# Redesigning a minibinder against the ATP synthase epsilon chain

The surface that this binder covered on the gammaproteobacterial ATP synthase epsilon chain was made of beta strands and their neighboring loops, with nonpolar side chains flanked by acidic ones. The minibinder, 92 residues long, laid its own sheet across it.

Target sequence: MNFYLDVVSLTKTIFSGFVEKIRVSGSEGELGIYPGHAQLLSILKPGMVYIFHKKDKKEECIYISGGILEVQPSVVSILADVAIHAIDLDRSRILKTKKNAEESIKSNNTKINKDAILLQISKEIAKLRVLEVMDKFK

Starting binder sequence: SLSEDRAFRFDFPRFRVYVFLRMEDGSVRAFLFVYPRDDDDDDPRDRRRRRTLLSFSLQDAEAIEAVVEALLRRGFTKAEVREIFEEIARNL

Structure prediction before any mutation:
Amino acid sequence: MNFYLDVVSLTKTIFSGFVEKIRVSGSEGELGIYPGHAQLLSILKPGMVYIFHKKDKKEECIYISGGILEVQPSVVSILADVAIHAIDLDRSRILKTKKNAEESIKSNNTKINKDAILLQISKEIAKLRVLEVMDKFK
Amino acid sequence: SLSEDRAFRFDFPRFRVYVFLRMEDGSVRAFLFVYPRDDDDDDPRDRRRRRTLLSFSLQDAEAIEAVVEALLRRGFTKAEVREIFEEIARNL
Repeated sequence: MNFYLDVVSLTKTIFSGFVEKIRVSGSEGELGIYPGHAQLLSILKPGMVYIFHKKDKKEECIYISGGILEVQPSVVSILADVAIHAIDLDRSRILKTKKNAEESIKSNNTKINKDAILLQISKEIAKLRVLEVMDKFK
Repeated sequence: SLSEDRAFRFDFPRFRVYVFLRMEDGSVRAFLFVYPRDDDDDDPRDRRRRRTLLSFSLQDAEAIEAVVEALLRRGFTKAEVREIFEEIARNL
């Protein structure tokens, strides 16, 4: 059985199609969404959307910076300000961005600026985790 | 005093609106995903192609005024706009 999934960023649709289930990082823990799941509106943390297809198809993973999960009978929607399919993640650029942010936190003296830099680092770590997961399915 | 992100949905006669509030750098940023509501719900992909995204900081009064004007121009009623911003305020 399956359901229709729509993953949307601020600028474009990242994924649309029928899937067998998804797993996401909710604010209170991991959420598994299956066909016929009860209606739900939930906050997602920065992390991954893990997409399960039919057994004869590759698994897919999408990084999101956080967002909204909405489960309705006809469609499941993920709305995020940033969403990047794992195939479009660039490990070299992620590591560089993380390193630059780590250097910036050493020179920054305000708490607000440090909190923003720490959030950026956590987002880069989440992207690296998505890449690690996808490497296991090659 | 928002310590974590919030999300809520409005089902108005002509629009469905999803609101996402995110704490960023000591301020709160709102993201409004605005979808038209047709009388026919059989093609959710078509509805999504016509969506509008509005994003603004809640500390920026000029941006808030601009968003209010943009919603009114799209055909939201004053009561609907008030309802959106009252719920946002309730969650701060």

Every structure and every effect on binding described here was computed, not measured. Each design was made from the current lead, the best sequence up to that point, and compared with it.

## Design 1: R to K at position 6, F to Y at 20, F to W at 33, K to P at 78

In the starting binder, R6 grazed target I43, F20 lay against target G67 and I68, and F33 rested on target L79. K78 had no lasting contact. With all four changed, predicted binding went up, and this design became the current lead.

The binder shifted on the target. K6, Y20 and P78 behaved much like their predecessors, but W33 reached target L10 and A80 as well as L79. Its larger ring plausibly covered more nonpolar surface, although the four changes share the credit.

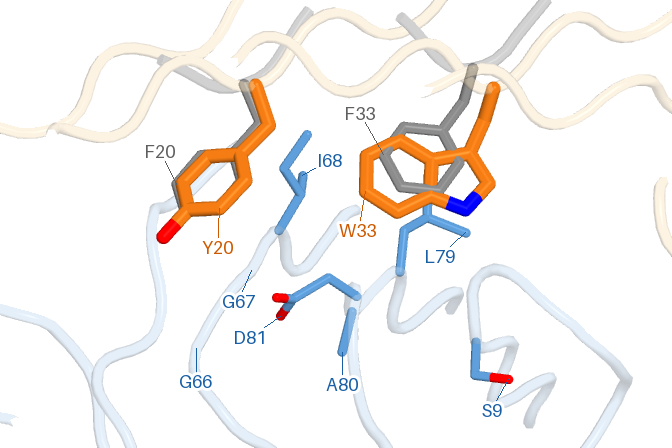
F to W at position 33 and F to Y at 20 near target G67, I68, L79 and A80, with old side chains gray, new ones orange and target residues blue. These views use one predicted model apiece and draw its polar contacts as dashes; a bond that most other predictions lack is treated as absent in the text.

## Design 2: F to A at position 8

Binder F8, in the first strand, only brushed target L41. The predicted effect of alanine on binding was strongly unfavorable.

No reliable binding arrangement emerged. So faint a contact does not explain this; the ring may instead have supported the binder's own fold.

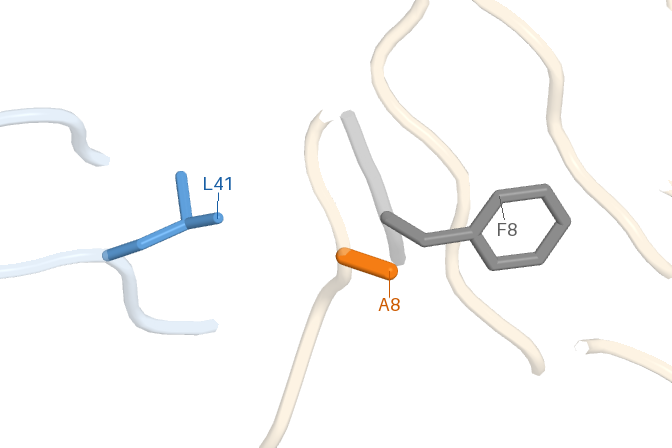
F to A at position 8, beside target L41.

## Design 3: K to W at position 6, V to Y at 19, W to L at 33, R to H at 51

Binder K6 and V19 skimmed target I43 and I68, respectively. W33 covered target L10, L79 and A80, while R51 leaned on target V8 and hydrogen-bonded to target T13. The combination was a large predicted loss for binding.

The binder could not be placed with confidence. A smaller side chain at 33 may have uncovered nonpolar surface, or the new rings may have crowded the sheet.

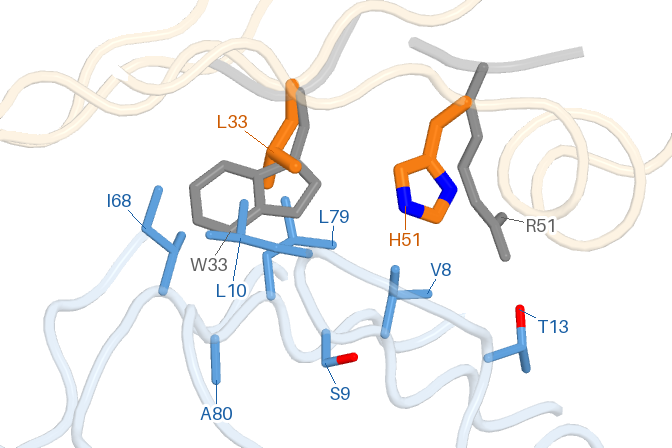
R to H at position 51 and W to L at 33, overlaid on the earlier pose near target V8, L10, T13 and L79.

## Design 4: E to D at position 62

Binder E62, in the second helix, made no regular contact with the target. For predicted binding, the change was neutral, and the lead stayed.

D62 was equally uninvolved, as expected when an acid away from the interface is shortened by one carbon.

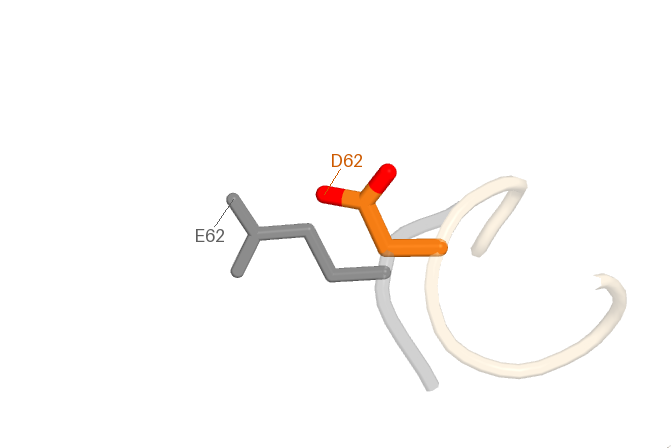
E to D at position 62, with no target residue close enough to draw.

## Design 5: Y to S at position 18, P to R at 44, R to L at 51, L to Q at 53

Binder Y18 hydrogen-bonded to target E70 and lay against both it and target L79. P44 touched target V75, R51 engaged target V8 and T13, and L53 met target L10. The set appeared highly detrimental to predicted binding.

No dependable complex resulted. Serine has a hydroxyl but lacks tyrosine's reach and ring, making position 18 a reasonable suspect among the four.

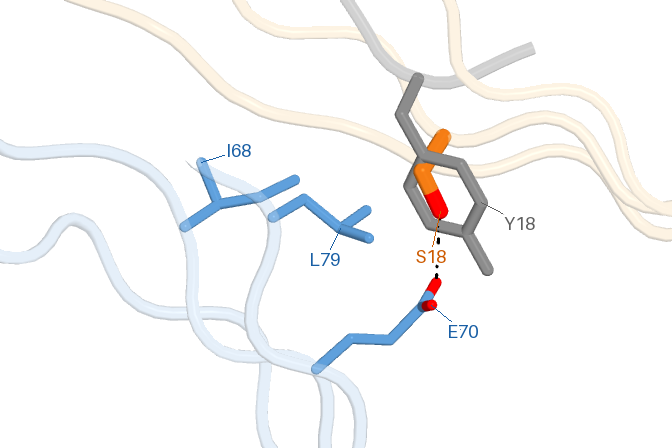
Y to S at position 18, near target I68, E70 and L79.

## Design 6: D to E at position 5, Y to E at 18, F to V at 31, L to N at 53

Binder D5 rested on target I43, and Y18 on target E70 and L79. F31 and L53 both touched target L10, with F31 also reaching target D81. These changes appeared to impair modelled binding severely.

The binder's placement was uncertain. Glutamate at 18 would face the like charge of target E70, and the changes at 31 and 53 would thin the nonpolar cover over target L10. Either could have contributed.

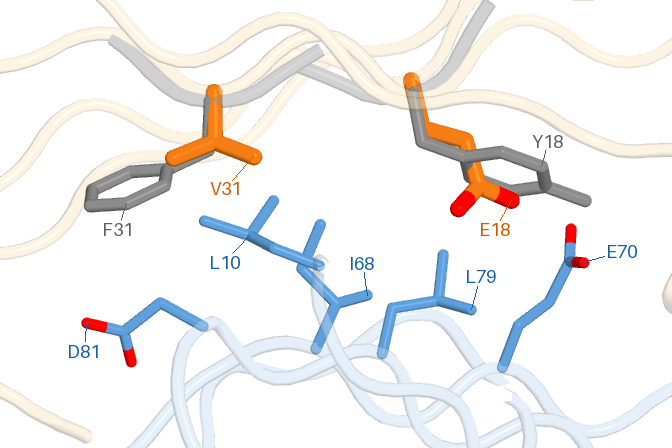
Y to E at position 18 and F to V at 31, overlaid on the earlier pose near target L10, E70, L79 and D81.

## Design 7: K to I at position 6, Y to H at 20, R to E at 45, R to L at 51

Binder K6 grazed target I43, Y20 lay on target G67 and I68, R45 touched target Y4, and R51 met target V8 and T13. Predicted binding came out flat, leaving the lead in place.

I6 and H20 preserved the old contacts, while E45 only skimmed target Y4. L51 kept target V8 but lost the hydrogen bond, and binder E24 no longer sat near the like-charged target D81. Small effects may have cancelled, but a ring at 20 and nonpolar contact at 51 seemed sufficient here.

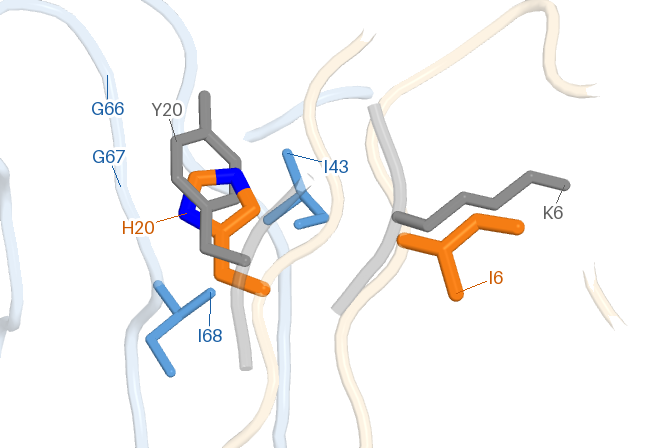
Y to H at position 20 and K to I at 6, near target I43, G67 and I68.

## Design 8: Y to F at position 35

Binder Y35, in the third strand, lightly touched target V8 and L79. The predicted effect on binding was essentially null, and the change was not kept.

F35 sat more fully against target L79, so the hydroxyl seemed dispensable and the closer contact of little value.

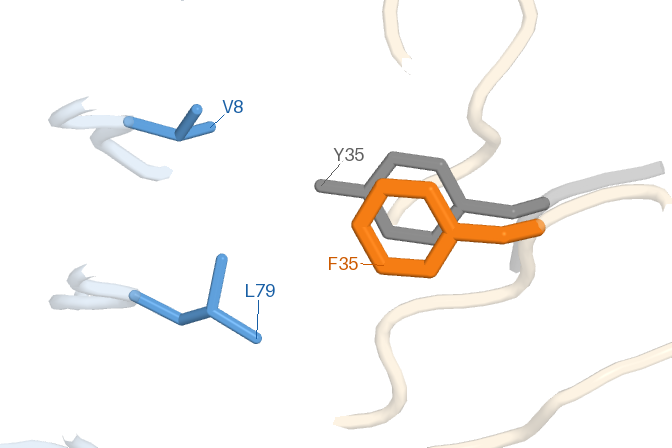
Y to F at position 35, near target V8 and L79.

## Design 9: R to H at position 22, E to K at 24, P to W at 44, S to V at 55

Binder R22 formed a salt bridge with target D81 but lay near the positive target K123. E24 was close to target D81, P44 touched target V75, and S55 brushed target L10. The set was predicted to be binding-neutral and was set aside.

Positions 22, 24 and 55 lost touch with the target, while W44 spanned target Y4 and V75. Binder W33 and R51 gained hydrogen bonds to the backbone of target L10 and T11, respectively. These additions, and relief from two like-charge pairings, may have offset the missing salt bridge.

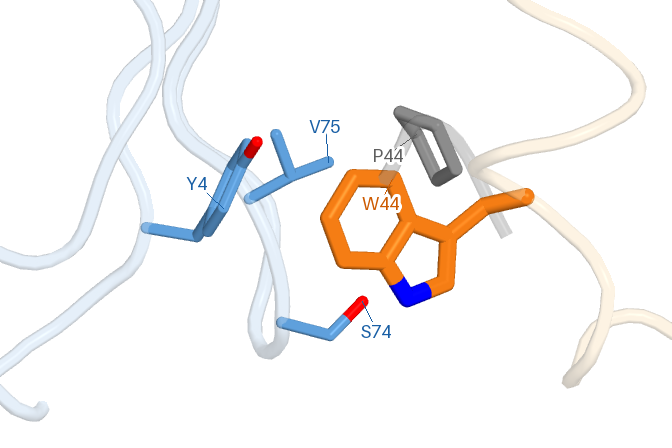
P to W at position 44, near target Y4, S74 and V75.

## Design 10: E to W at position 24, F to L at 31, W to D at 33, R to E at 51

Binder E24 and F31 adjoined target D81, F31 and W33 shared target L10, and W33 also covered target L79 and A80. R51 reached target V8 and T13. For predicted binding, the combination was very detrimental.

No credible pose was found. Aspartate at 33 would press a charge against nonpolar surface, a likely cost, though it was not tested alone.

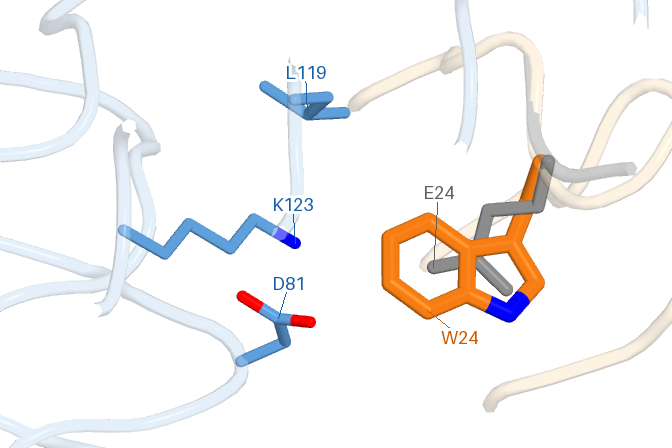
E to W at position 24, overlaid on the earlier pose near target D81, L119 and K123.

## Design 11: W to F at position 33, S to L at 55

Binder W33 spread across target L10, L79 and A80, whereas S55 hardly reached target L10. The pair appeared detrimental to predicted binding.

F33 retained only target L79. L55 settled against target L10, but this apparently did not replace the broader coverage of tryptophan.

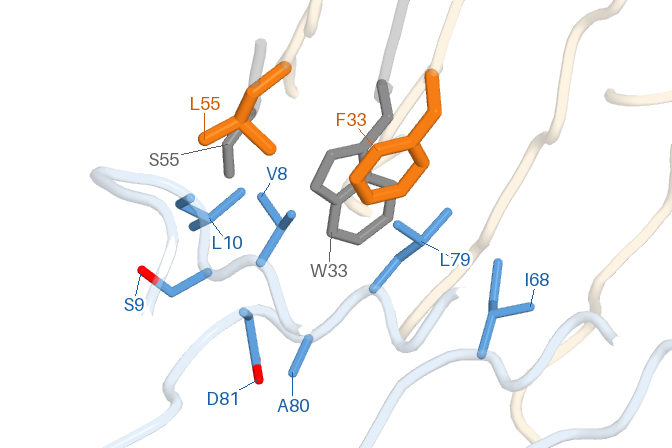
W to F at position 33 and S to L at 55, near target L10, L79 and A80.

## Design 12: L to T at position 53

Binder L53, in the fourth strand, rested on target L10. Threonine appeared to improve modelled binding greatly, and this design became the current lead.

T53 still touched target L10 and added a hydrogen bond to its backbone. Threonine suits strands and offers both a methyl and a hydroxyl, probably matching a spot where a nonpolar side chain adjoins exposed backbone. Glutamine and asparagine, also polar, had fared badly here, but only alongside other changes.

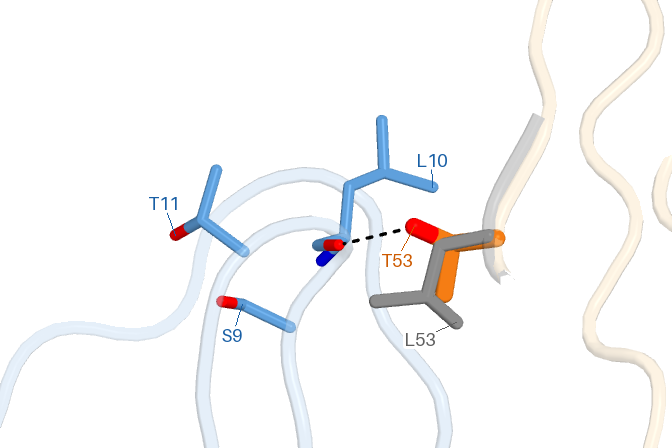
L to T at position 53, near target S9, L10 and T11.

## Design 13: Y to A at position 20, R to H at 22

In the new lead, binder Y20 lay across target I43, G66, G67 and I68, and R22 paired with target D81 near target K123. With both changed, predicted binding went sharply down.

A20 touched only target I68, and H22 merely skimmed target G67. A hydrogen bond from binder R48 to target S16 also disappeared. Since H22 had been tolerated in design 9, the missing ring is the likelier cause: glycines leave a flat surface that alanine is too small to cover.

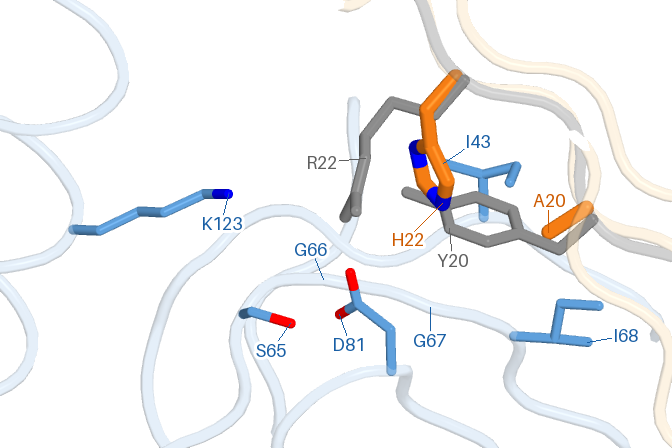
Y to A at position 20 and R to H at 22, near target G66, G67, I68 and D81.

## Design 14: W to F at position 33, R to Q at 51

Binder W33 covered target L10, L79 and A80, and R51 met target V8 and T13. The predicted effect on binding was markedly unfavorable.

F33 kept all three neighbors this time, but Q51 scarcely reached target V8 and lost target T13. The hydrogen bonds from binder T53 to target L10 and from binder R48 to target S16 also vanished. Together, the changes may have loosened the hold on the loop around target L10.

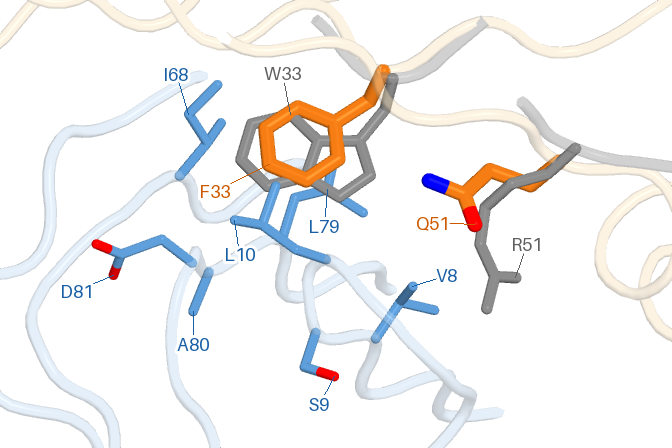
W to F at position 33 and R to Q at 51, near target V8, L10, L79 and A80.

## Design 15: K to E at position 6, V to Y at 19

Binder K6 and V19 had only glancing contact with target I43 and I68, respectively. The pair was a heavy predicted loss for binding.

Both new residues stayed marginal, while binder Y20 lost target G66 and binder E24 no longer sat near target D81. The contacts explain little. Y19 also featured in design 3 and may have disturbed the sheet.

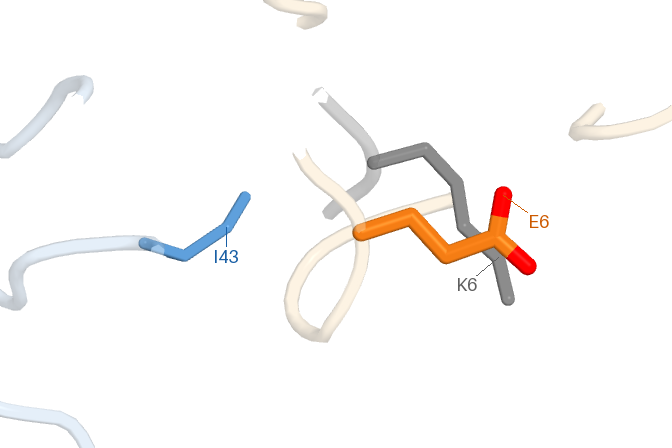
K to E at position 6, beside target I43.

## Design 16: R to E at position 73

Binder R73, in the second helix, had no persistent target contact. For predicted binding, the charge reversal was neutral, and it was not adopted.

E73 also stayed clear of the target. The bond from binder R48 to target S16 disappeared without evident cost, suggesting it mattered little in designs 13 and 14.

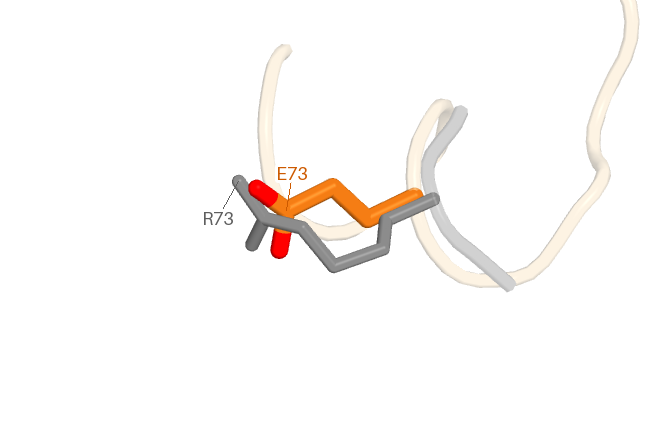
R to E at position 73, with no target residue close enough to draw.

## Design 17: R to K at position 22, A to E at 89

Binder R22 formed its salt bridge with target D81 near target K123, while A89, in the third helix, was off the interface. The pair appeared beneficial to predicted binding and became the current lead.

K22 kept the same charged neighbors, and E89 made no steady contact. Lysine may have fitted better, or glutamate may have helped the helix, but the contacts do not account for the gain.

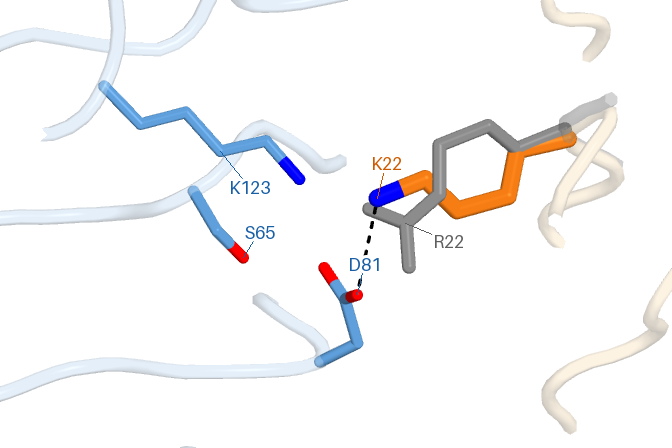
R to K at position 22, near target S65, D81 and K123.

## What this target wants from a binder

Design 17, carrying the changes from designs 1 and 12 as well as its own, was the best overall. Its interface was confidently modelled, and its predicted binding was far better than the starting binder's.

Final binder sequence: SLSEDKAFRFDFPRFRVYVYLKMEDGSVRAFLWVYPRDDDDDDPRDRRRRRTTLSFSLQDAEAIEAVVEALLRRGFTPAEVREIFEEIERNL

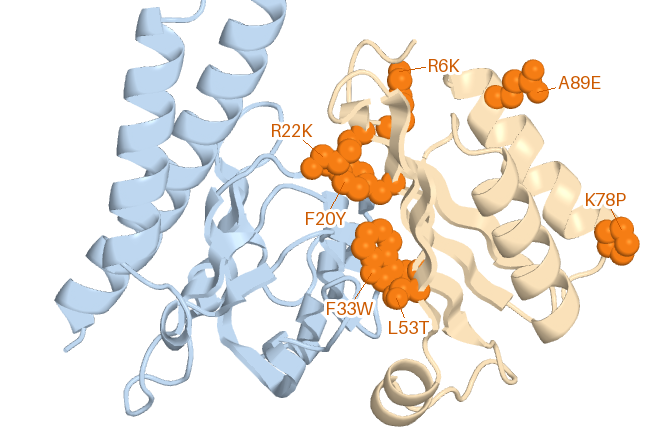
The whole final complex, with the target pale blue, the binder pale orange and side chains that differ from the start as orange spheres.

The predictions favored an aromatic sheet face with well-placed hydrogen bonds. Binder W33 covered target L10, L79 and A80 and bonded to the backbone of target S9, with binder F31 beside it. Position 20 suited a ring over the target's glycines, where tyrosine also bonded to the backbone of target G67. The clearest single gain came from a small hydroxyl-bearing residue, threonine at 53, against target L10.

Around this center, the favored design met target E70 with binder R9 and Y18, and target D81 with binder K22. Binder A7 lay on target I43 and I68, and binder R51 reached target V8 and T13, although an earlier design tolerated leucine there.

The predictions argued against alanine at binder position 8 despite its slight contact. Less conclusively, since these came in combinations, they disfavored losing the rings at 18, 20 or 31, shrinking or charging 33, and placing tyrosine at 19.